Substitutions in an antibody Fv modelled against a putative pterin-4-alpha-carbinolamine dehydratase

The target, whose residues are written without a prefix, is a putative pterin-4-alpha-carbinolamine dehydratase from Chloroflexota: MTSVPLTDVEIASALNDLPGWERDGDALTRTVTFDAYLAGAAFASAVGVLAEGLGHHPDLYIGYKKVTVRFNTHDAGGKITAKDVAAARAVNALRVSQANSELTSTRIPRTIGPRLSDLLC

The starting Fv, with heavy (H:) and light (L:) chains each numbered sequentially, is: VH: EVQLVESGGGLVQPGGSLKLSCAASGFTFSNHRIHWVRQASGKGLEWVGRIESKYNGYATAYAASMRGRLTISRDDSKNTAFLQMNSLKSDDTAMYYCVIDADVILEQWGQGTLVTVSS VL: DIVMTQSPLSLSVTPGEPASISCRSSQSSLFSPLAGLLEWYLQKPGQSPQPLIYLVSDRASGVPDRFSGSGSGTDFTLKIIRVEAEDAGTYYCMQRGPFSNTFGQGTRLEIK

Structure prediction before any mutation:
């Protein structure tokens, strides 16, 4: 497995399994809205705790009742790698109440094939 | 070809010290967290500790039972991680594995090096 | 440190039949955002461990779809729909924490 930049085709394919995420140049981003500011702050904190477990940290932008999570891989020239895809999947697996946008449940995963595992190999 | 080769195991007396090495090739070693995991004969896997990549400041973490006796280090210029063990006890006898972390999965494991602590 | 408790610790299964292994975490609610960093590993006899499942339910590369992982919070399950001879070995769950990681005790799966 390696931390090499993904091709445009690989990124597009990975995004098919990452509901709510989009490509912003050389980063993967997701913006989640909330009914209350505190819910957004709690979500951002949860993402921070998760990032420590991953050893891979996003930029977090906490706005009024919204949070943007942004991943890229600094040691790959600031490009998108399989690390960013894996981190985005982990964020989508978080169970956080009070989001205005529904997060995809991890209980019934999407099965478009093992693309993430291919990228990690 | 990704490869991990542990070395430095052997027979050591209680109270002694030993330094294990993990030589890596076939990938950008400096980008990865490295773990040490051990397994006593006929027993389960036990996580020993890890060292972060350069970009996370080489921070280390250890299992509670190991703190104070172990030091994990790395030399990215040699693609090598190390496990320094001190004050060894007989229950430290185990196969020691070096493991490459892909953040969400312990992707690549070495073959292990055997440490035997016996009088 | 988190304690991971697997059940059963040993399992004997006839080829073609299902197997189910559970894993429970002692992880504090303070670190509940890490719950999804739950992985499964297989150690076949005489071999180093190999990855099987990550992020609770995602299969590692080359792992057949008869393997599935599920769970949330502190309770997780690995299932094998139809056990095959090459599935023999010891299965471990592992939970990542903020400062340490913990393997379960292992579940030995024997075939026949």
């Amino acid at each position: 497995m390696t931390s090499v930049p993904l091709t445009d085709v690989e990124i597009a394919s990975a995004l098919n399994d990452l509901p709510g995420w989009e490509r912003d140049g050389d980063a993967l981003t997701r913006t989640v809205t909330f009914d209350a500011y505190l819910a957004g702050a709690a979500f951002a904190s949860a993402v921070g705790v998760l990032a420590e477990g991953l050893g891979h940290h996003p930029d977090l932008y906490i706005g009024y009742k919204k949070v943007t999570v942004r991943f890229n891989t600094h040691d790959a020239g600031g490009k998108i790698t399989a690390k960013d895809v894996a981190a985005a999947r982990a964020v989508n697996a978080l169970r956080v109440s009070q989001a205005n946008s529904e997060l995809t449940s991890t209980r019934i995963p999407r099965t478009i094939g093992p693309r993430l595992s291919d990228l990690l190999c | 070809e990704v490869q991990l080769v542990e070395s430095g195991g052997g027979l050591v007396q209680p109270g002694g010290s030993l330094k294990l090495s993990c030589a890596a090739s076939g990938f950008t070693f400096s980008n990865h967290r490295i773990h040490w995991v051990r397994q006593a004969s006929g027993k389960g896997l036990e996580w020993v500790g890890r060292i972060e990549s350069k970009y996370n400041g080489y921070a280390t973490a250890y299992a509670a039972s190991m703190r104070g006796r172990l030091t994990i280090s790395r030399d990215d210029s040699k693609n090598t991680a190390f496990l320094q063990m001190n004050s060894l006890k007989s229950d430290d006898t185990a196969m020691y594995y070096c493991v490459i972390d892909a953040d969400v999965i312990l992707e690549q494991w070495g073959q292990g090096t055997l440490v035997t602590v016996s009088s | 440190d988190i304690v991971m408790t697997q059940s059963p610790l040993s399992l004997s299964v006839t080829p073609g039949e299902p197997a189910s292994i559970s894993c429970r975490s002692s992880q504090s609610s303070l670190f509940s955002p890490l719950a999804g960093l739950l992985e499964w590993y297989l150690q076949k006899p005489g071999q180093s461990p190999q990855p099987l499942i990550y992020l609770v339910s995602d299969r590692a590369s080359g792992v057949p779809d008869r393997f599935s992982g599920s769970g949330s919070g502190t309770d997780f399950t690995l299932k094998i729909i139809r056990v095959e001879a090459e599935d023999a070995g010891t299965y471990y769950c592992m939970q990542r924490g903020p400062f340490s990681n913990t393997f379960g005790q292992g579940t030995r799966l024997e075939i026949k």

All structures and binding outcomes here are predictions, with no experimental measurement behind them.

1. The mutant with H:N31S and L:G36V is a better predicted binder than the starting design and becomes the running best. In CDR-H1, H:N31 rests against S3 and D75; the smaller serine hydrogen-bonds to S3 and keeps the backbone hydrogen bond to K83. In CDR-L1, valine replaces a glycine that has no stable contact and reaches the nonpolar side chains of A93 and L94. The pose shifts, with H:E107 bonding to the M1 backbone and L:L34 leaving L50. Either the new polar bond or the added hydrophobic packing could account for the gain.

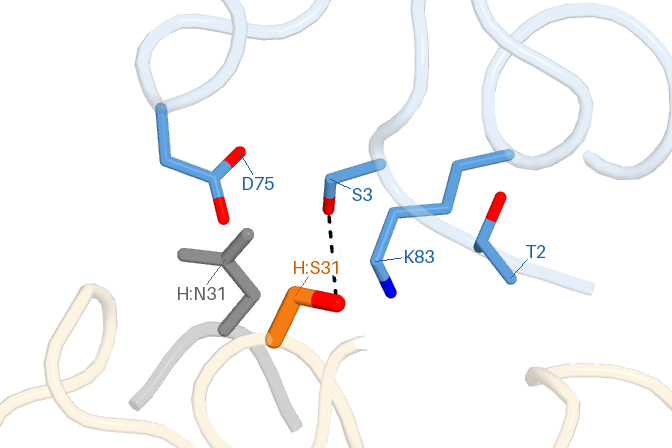
H:N31S beside T2, S3, D75 and K83, with the old side chain gray, the new one orange and target residues blue. In every panel, a dashed line is a polar contact in that particular model; the description keeps to bonds found in a majority of the models.

2. With H:D103P and L:S29R, computed binding stays about level with the running best, and neither is kept. Proline in CDR-H3 still lies against K83 but cannot form the aspartate's salt bridge. L:S29 in CDR-L1 only grazes D118, and arginine finds no steady partner. Hydrogen bonds from H:R33 to the L54 backbone and from H:E107 to the M1 backbone also disappear. The salt bridge from H:103 therefore seems dispensable.

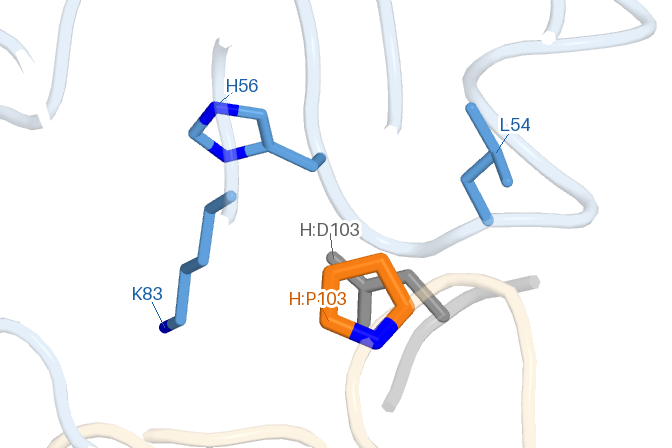
H:D103P with target residues L54, H56 and K83.

3. Combining H:H32E with L:F31N gives a mutant that ranks higher, and both are carried forward. H:H32 in CDR-H1 sits against M1 and bonds to its backbone, whereas glutamate hydrogen-bonds to T2 and forms a salt bridge with K83. In CDR-L1, a phenylalanine that hardly reaches V49 gives way to an asparagine touching C121. H:F27 now covers M1 and H:D103 meets L54, while H:E107 loses its bond to M1. Pairing a carboxylate with the lysine is a plausible source of the improvement, although the light-chain substitution may share in it.

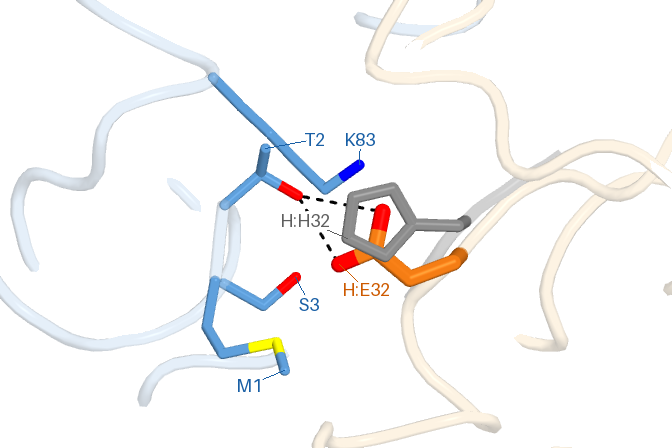
H:H32E with target residues M1, T2, S3 and K83.

4. H:T28I and H:R33L, both in CDR-H1, make a far poorer predicted binder and are dropped. H:28 stays peripheral, brushing V4 instead of M1. H:R33 hydrogen-bonds to the L54 backbone at the end of a target helix, where exposed carbonyls suit a long, positively charged donor; leucine can only lean on G55. H:S31 also loses a hydrogen bond it has been making to D75, and H:E52 comes close to the target's E52, which carries the same charge. Removing the arginine is the likelier cause, but it is not tested alone.

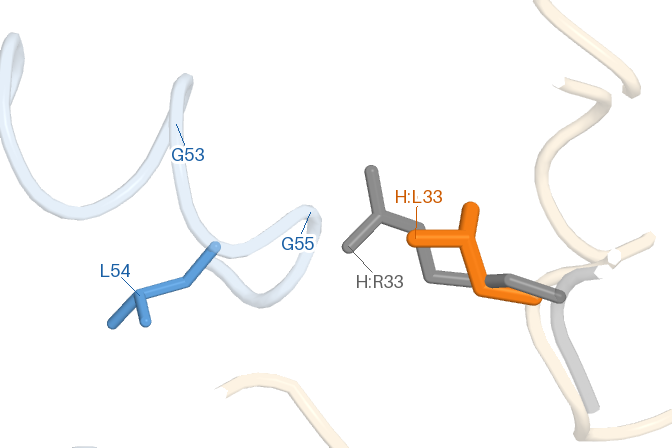
H:R33L with target residues G53, L54 and G55.

5. Computed binding goes up with H:D103G and L:P33A, and this mutant is the new running best. Glycine gives up the K83 salt bridge and the packing against L54, keeping only faint contact with G53 and L54. In CDR-L1, proline lies on A46 and V49, and alanine lies on V49 and L50. In the shifted pose, H:R33 and H:V104 settle against L54 and L:R96 bonds to the G53 backbone, while H:F27 leaves M1, L:L34 leaves V49 and L:L37 leaves G53. The smaller residues may let their neighbours seat better around the helix end.

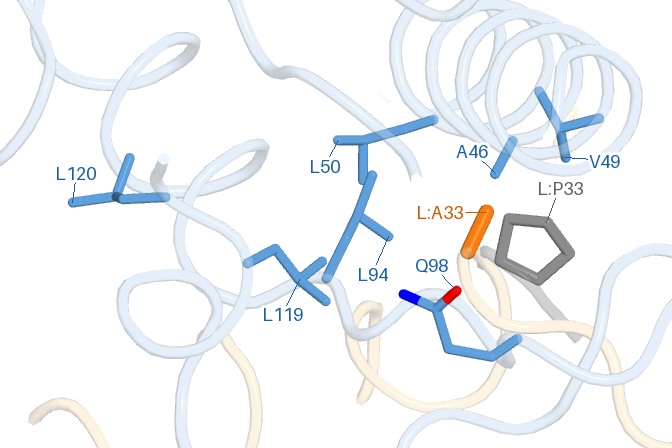
L:P33A with target residues A46, V49, L50, L94, Q98, L119 and L120.

6. The H:G103L and L:L37H mutant ranks lower and is not retained. Leucine at H:103 reaches L54, H56 and K83, well beyond the glycine. Histidine in CDR-L1 keeps the contacts of L:L37 with L50 and L54, adds G53 and bonds to the L50 backbone. The pose moves, however, and H:R33 loses its hold on L54 and G55, bonding to the backbone of the target's E52. Added contacts bring no benefit here, perhaps because the leucine crowds the site or because a polar ring is a poor match for the target's leucines.

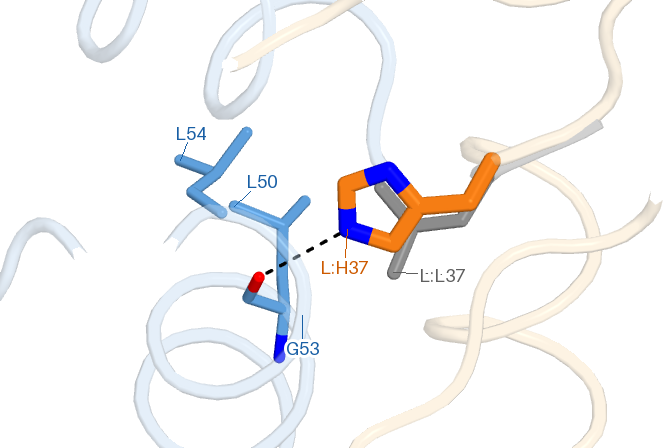
L:L37H with target residues L50, G53 and L54.

7. H:E107A with L:S29V leaves the ranking essentially unchanged, so the running best stands. Alanine in CDR-H3 removes a hydrogen bond that H:E107 makes to the M1 backbone in the running best, and L:29 has no lasting contact as serine or valine. The pose shifts, L:N31 meets V49, and H:R33 again trades L54 and G55 for the E52 backbone. The bond to M1 appears to matter little, and this rearrangement of H:R33 need not be costly in itself.

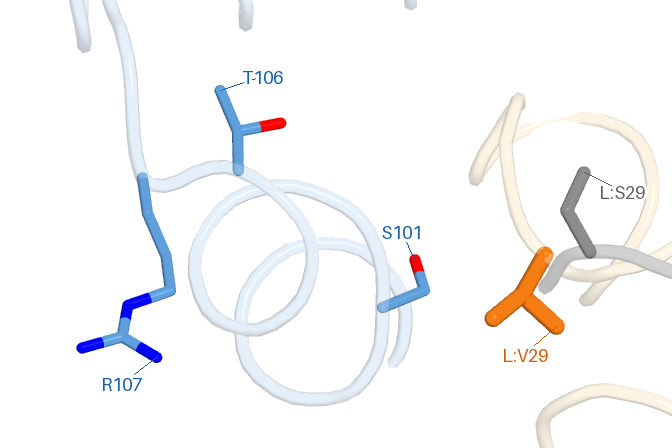
L:S29V with target residues S101, T106 and R107.

8. Computed binding goes down with H:N56H and L:P98N, and both are discarded. Histidine in CDR-H2 preserves the asparagine's hydrogen bond to the G55 backbone. In CDR-L3, the proline ring rests on V49 and E52 of the target, which asparagine scarcely touches. As the pose changes, CDR-L1 gains contacts with A46 and V49, but L:A33 leaves L50 and H:R33 no longer lies against L54 and G55. Losing the rigid, nonpolar proline is the more evident explanation, though a cost from histidine is not excluded.

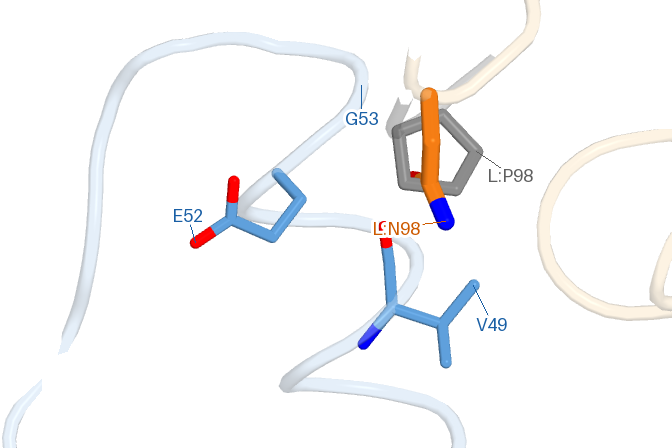
L:P98N with target residues V49, E52 and G53.

9. The triple mutant H:S31D, H:I34M and L:N31F is a poorer predicted binder and is set aside. H:S31 hydrogen-bonds to D75; aspartate keeps the backbone bond to K83 and touches S3, but places a negative charge beside D75. H:34 has no steady target contact in either form. Phenylalanine at L:31 makes firmer contact with V49 than asparagine does, and in the altered pose H:R33 moves from L54 and G55 to the E52 backbone. Repulsion from D75 is a reasonable explanation, but the other substitutions may contribute.

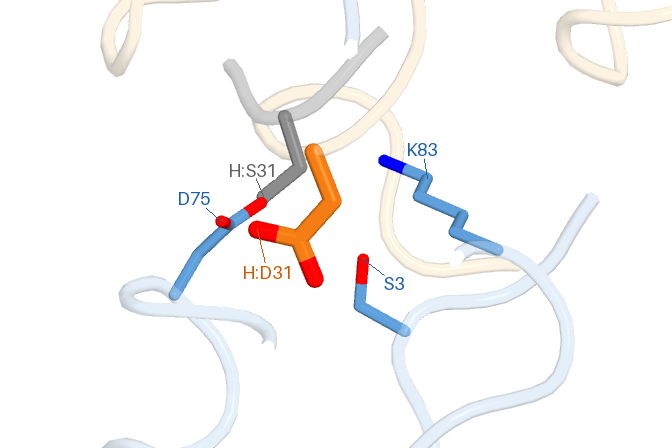
H:S31D with target residues S3, D75 and K83.

10. Introducing H:A102F and L:G97Y gives a mutant that ranks lower, and neither is adopted. Phenylalanine in CDR-H3 reaches M1, which alanine does not. Tyrosine in CDR-L3 loses even the glycine's slight contact with G53. L:L34 gains V49 and L:L37 gains G53, but L:A33 comes off V49 and L50, and H:R33 stops packing against L54. The large rings may disturb the fit along the helix more than contact with the chain terminus can repay.

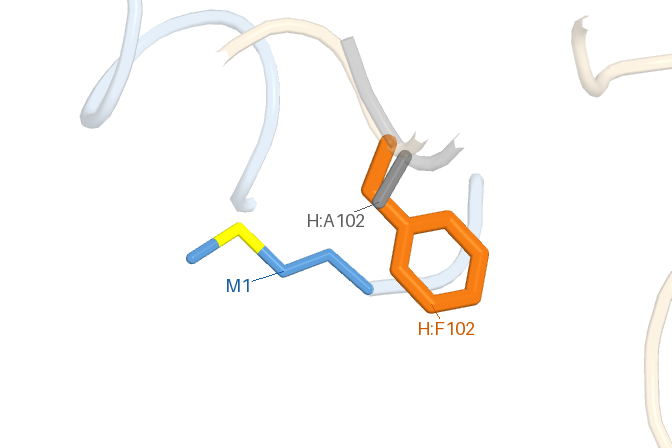
H:A102F with target residue M1.

11. Reverting to the starting residues with H:S31N, L:N31F and L:V36G makes a poorer predicted binder, so the running best is retained. H:N31 keeps the backbone bond to K83 but touches D75 without bonding to it. L:F31 lies against V49, and glycine at L:36 abandons A93 and L94. The pose shifts, taking L:A33 off V49 and L50 and breaking the bond from L:R96 to G53. The result fits a role for hydrophobic packing at L:36, although L:N31F is common to this mutant and mutant 9 and could also be unfavorable.

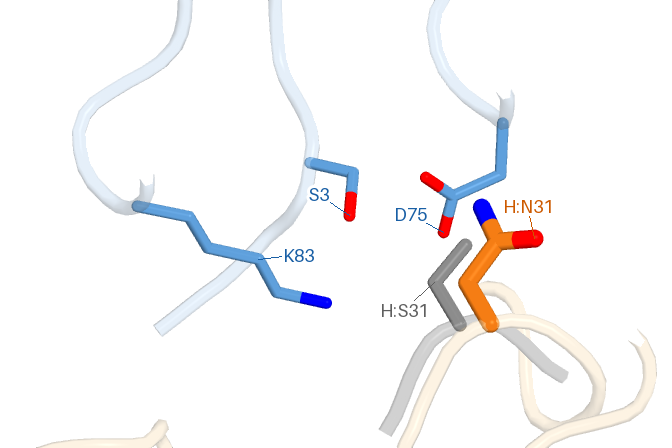
H:S31N with target residues S3, D75 and K83.

12. With H:G103S and L:V36I, computed binding holds about steady, and neither is carried forward. Serine adds a hydrogen bond to the L54 backbone, while H:R33 lets go of L54 and bonds to the E52 backbone in a shifted pose. Isoleucine extends the valine's contacts with A93 and L94 to L50 and A90. Both positions seem to tolerate a modest increase in size, without a net gain.

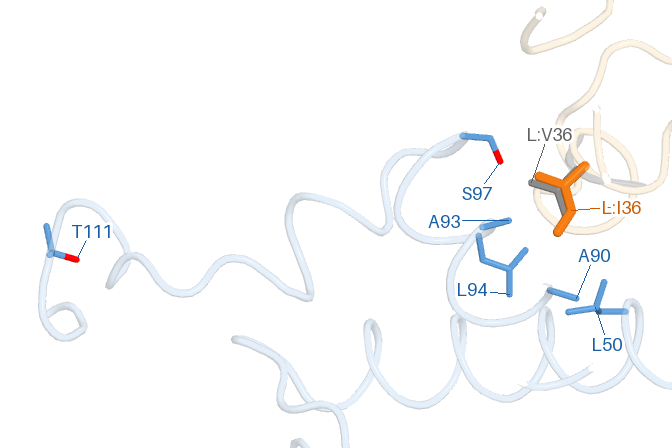
L:V36I with target residues L50, A90, A93, L94, S97 and T111.

13. The H:S31N and L:S57N mutant ranks about the same as the running best, which stays in place. Asparagine at H:31 exchanges the hydrogen bond to D75 for packing against S3 and D75, and the backbone bond to K83 persists. L:57 in CDR-L2 makes no stable contact before or after. Serine and asparagine thus look interchangeable at H:31, which points to the light-chain substitutions as the main influence in mutants 1 and 11.

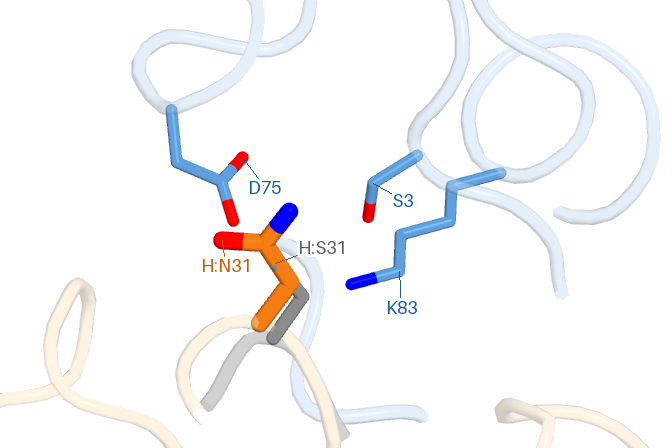
H:S31N with target residues S3, D75 and K83.

14. Together, H:S53K, H:E107D and L:S29E give a better predicted binder, and all are kept. H:S53 in CDR-H2 has no steady contact, but lysine reaches D75 and forms a salt bridge, despite also approaching the positive K83. The shorter H:D107 loses the bond to M1, and L:E29, like the serine, has no regular partner. H:E32 gains a hydrogen bond to S3, H:Y55 gains one to H74, and L:V36 reaches L50; H:S31 releases D75, and H:R33 loses its packing against L54. The lysine is the likeliest contributor, since it alone of the new residues contacts the target.

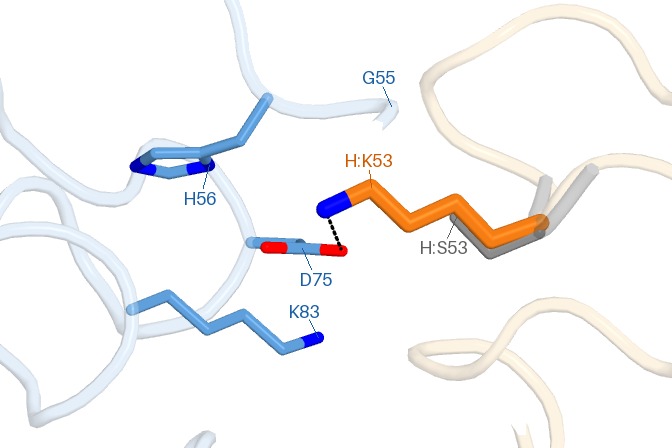
H:S53K with target residues G55, H56, D75 and K83.

Mutant 14 is the best design overall and ranks far higher than the start, with a confidently predicted interface. It carries H:N31S, H:H32E, H:S53K, H:D103G, H:E107D, L:S29E, L:F31N, L:P33A and L:G36V.

Its sequence is: VH: EVQLVESGGGLVQPGGSLKLSCAASGFTFSSERIHWVRQASGKGLEWVGRIEKKYNGYATAYAASMRGRLTISRDDSKNTAFLQMNSLKSDDTAMYYCVIDAGVILDQWGQGTLVTVSS VL: DIVMTQSPLSLSVTPGEPASISCRSSQSELNSALAVLLEWYLQKPGQSPQPLIYLVSDRASGVPDRFSGSGSGTDFTLKIIRVEAEDAGTYYCMQRGPFSNTFGQGTRLEIK

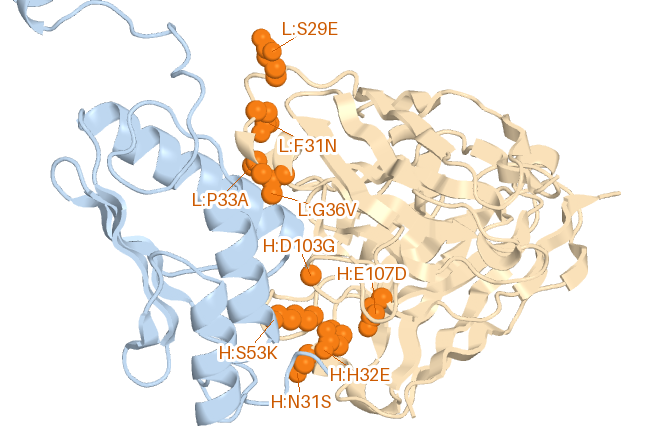
The final complex, with the target pale blue, the binder pale orange and side chains that differ from the start shown as orange spheres.

Because every mutant combines substitutions, the preferences of individual positions remain inferences. On the target's helical surface, the predictions favor compact nonpolar side chains: alanine at L:33 against V49 and L50, valine or isoleucine at L:36 against A93 and L94, leucine at L:37 against L50 and L54, and proline at L:98 against V49 and E52. H:V104 and L:L55 extend this packing to A86 and A90. The backbone from G53 to G55 calls for hydrogen-bond donors, supplied by H:R33, L:R96 and H:N56, with room left by a small residue at H:103.

Around this core, the predictions favor complementary charges: glutamate at H:32 for K83 and lysine at H:53 for D75, alongside the unchanged L:D58 on R89 and H:Y55 on H74. H:31 suits a small neutral polar residue whose backbone bonds to K83, while L:29 and H:107 appear permissive. The changes to avoid, judging from the lower-ranking mutants, are above all a nonpolar replacement for H:R33, then an acid beside D75, polar residues at L:37 or L:98, glycine at L:36, and bulky side chains at H:102, H:103, L:31 or L:97.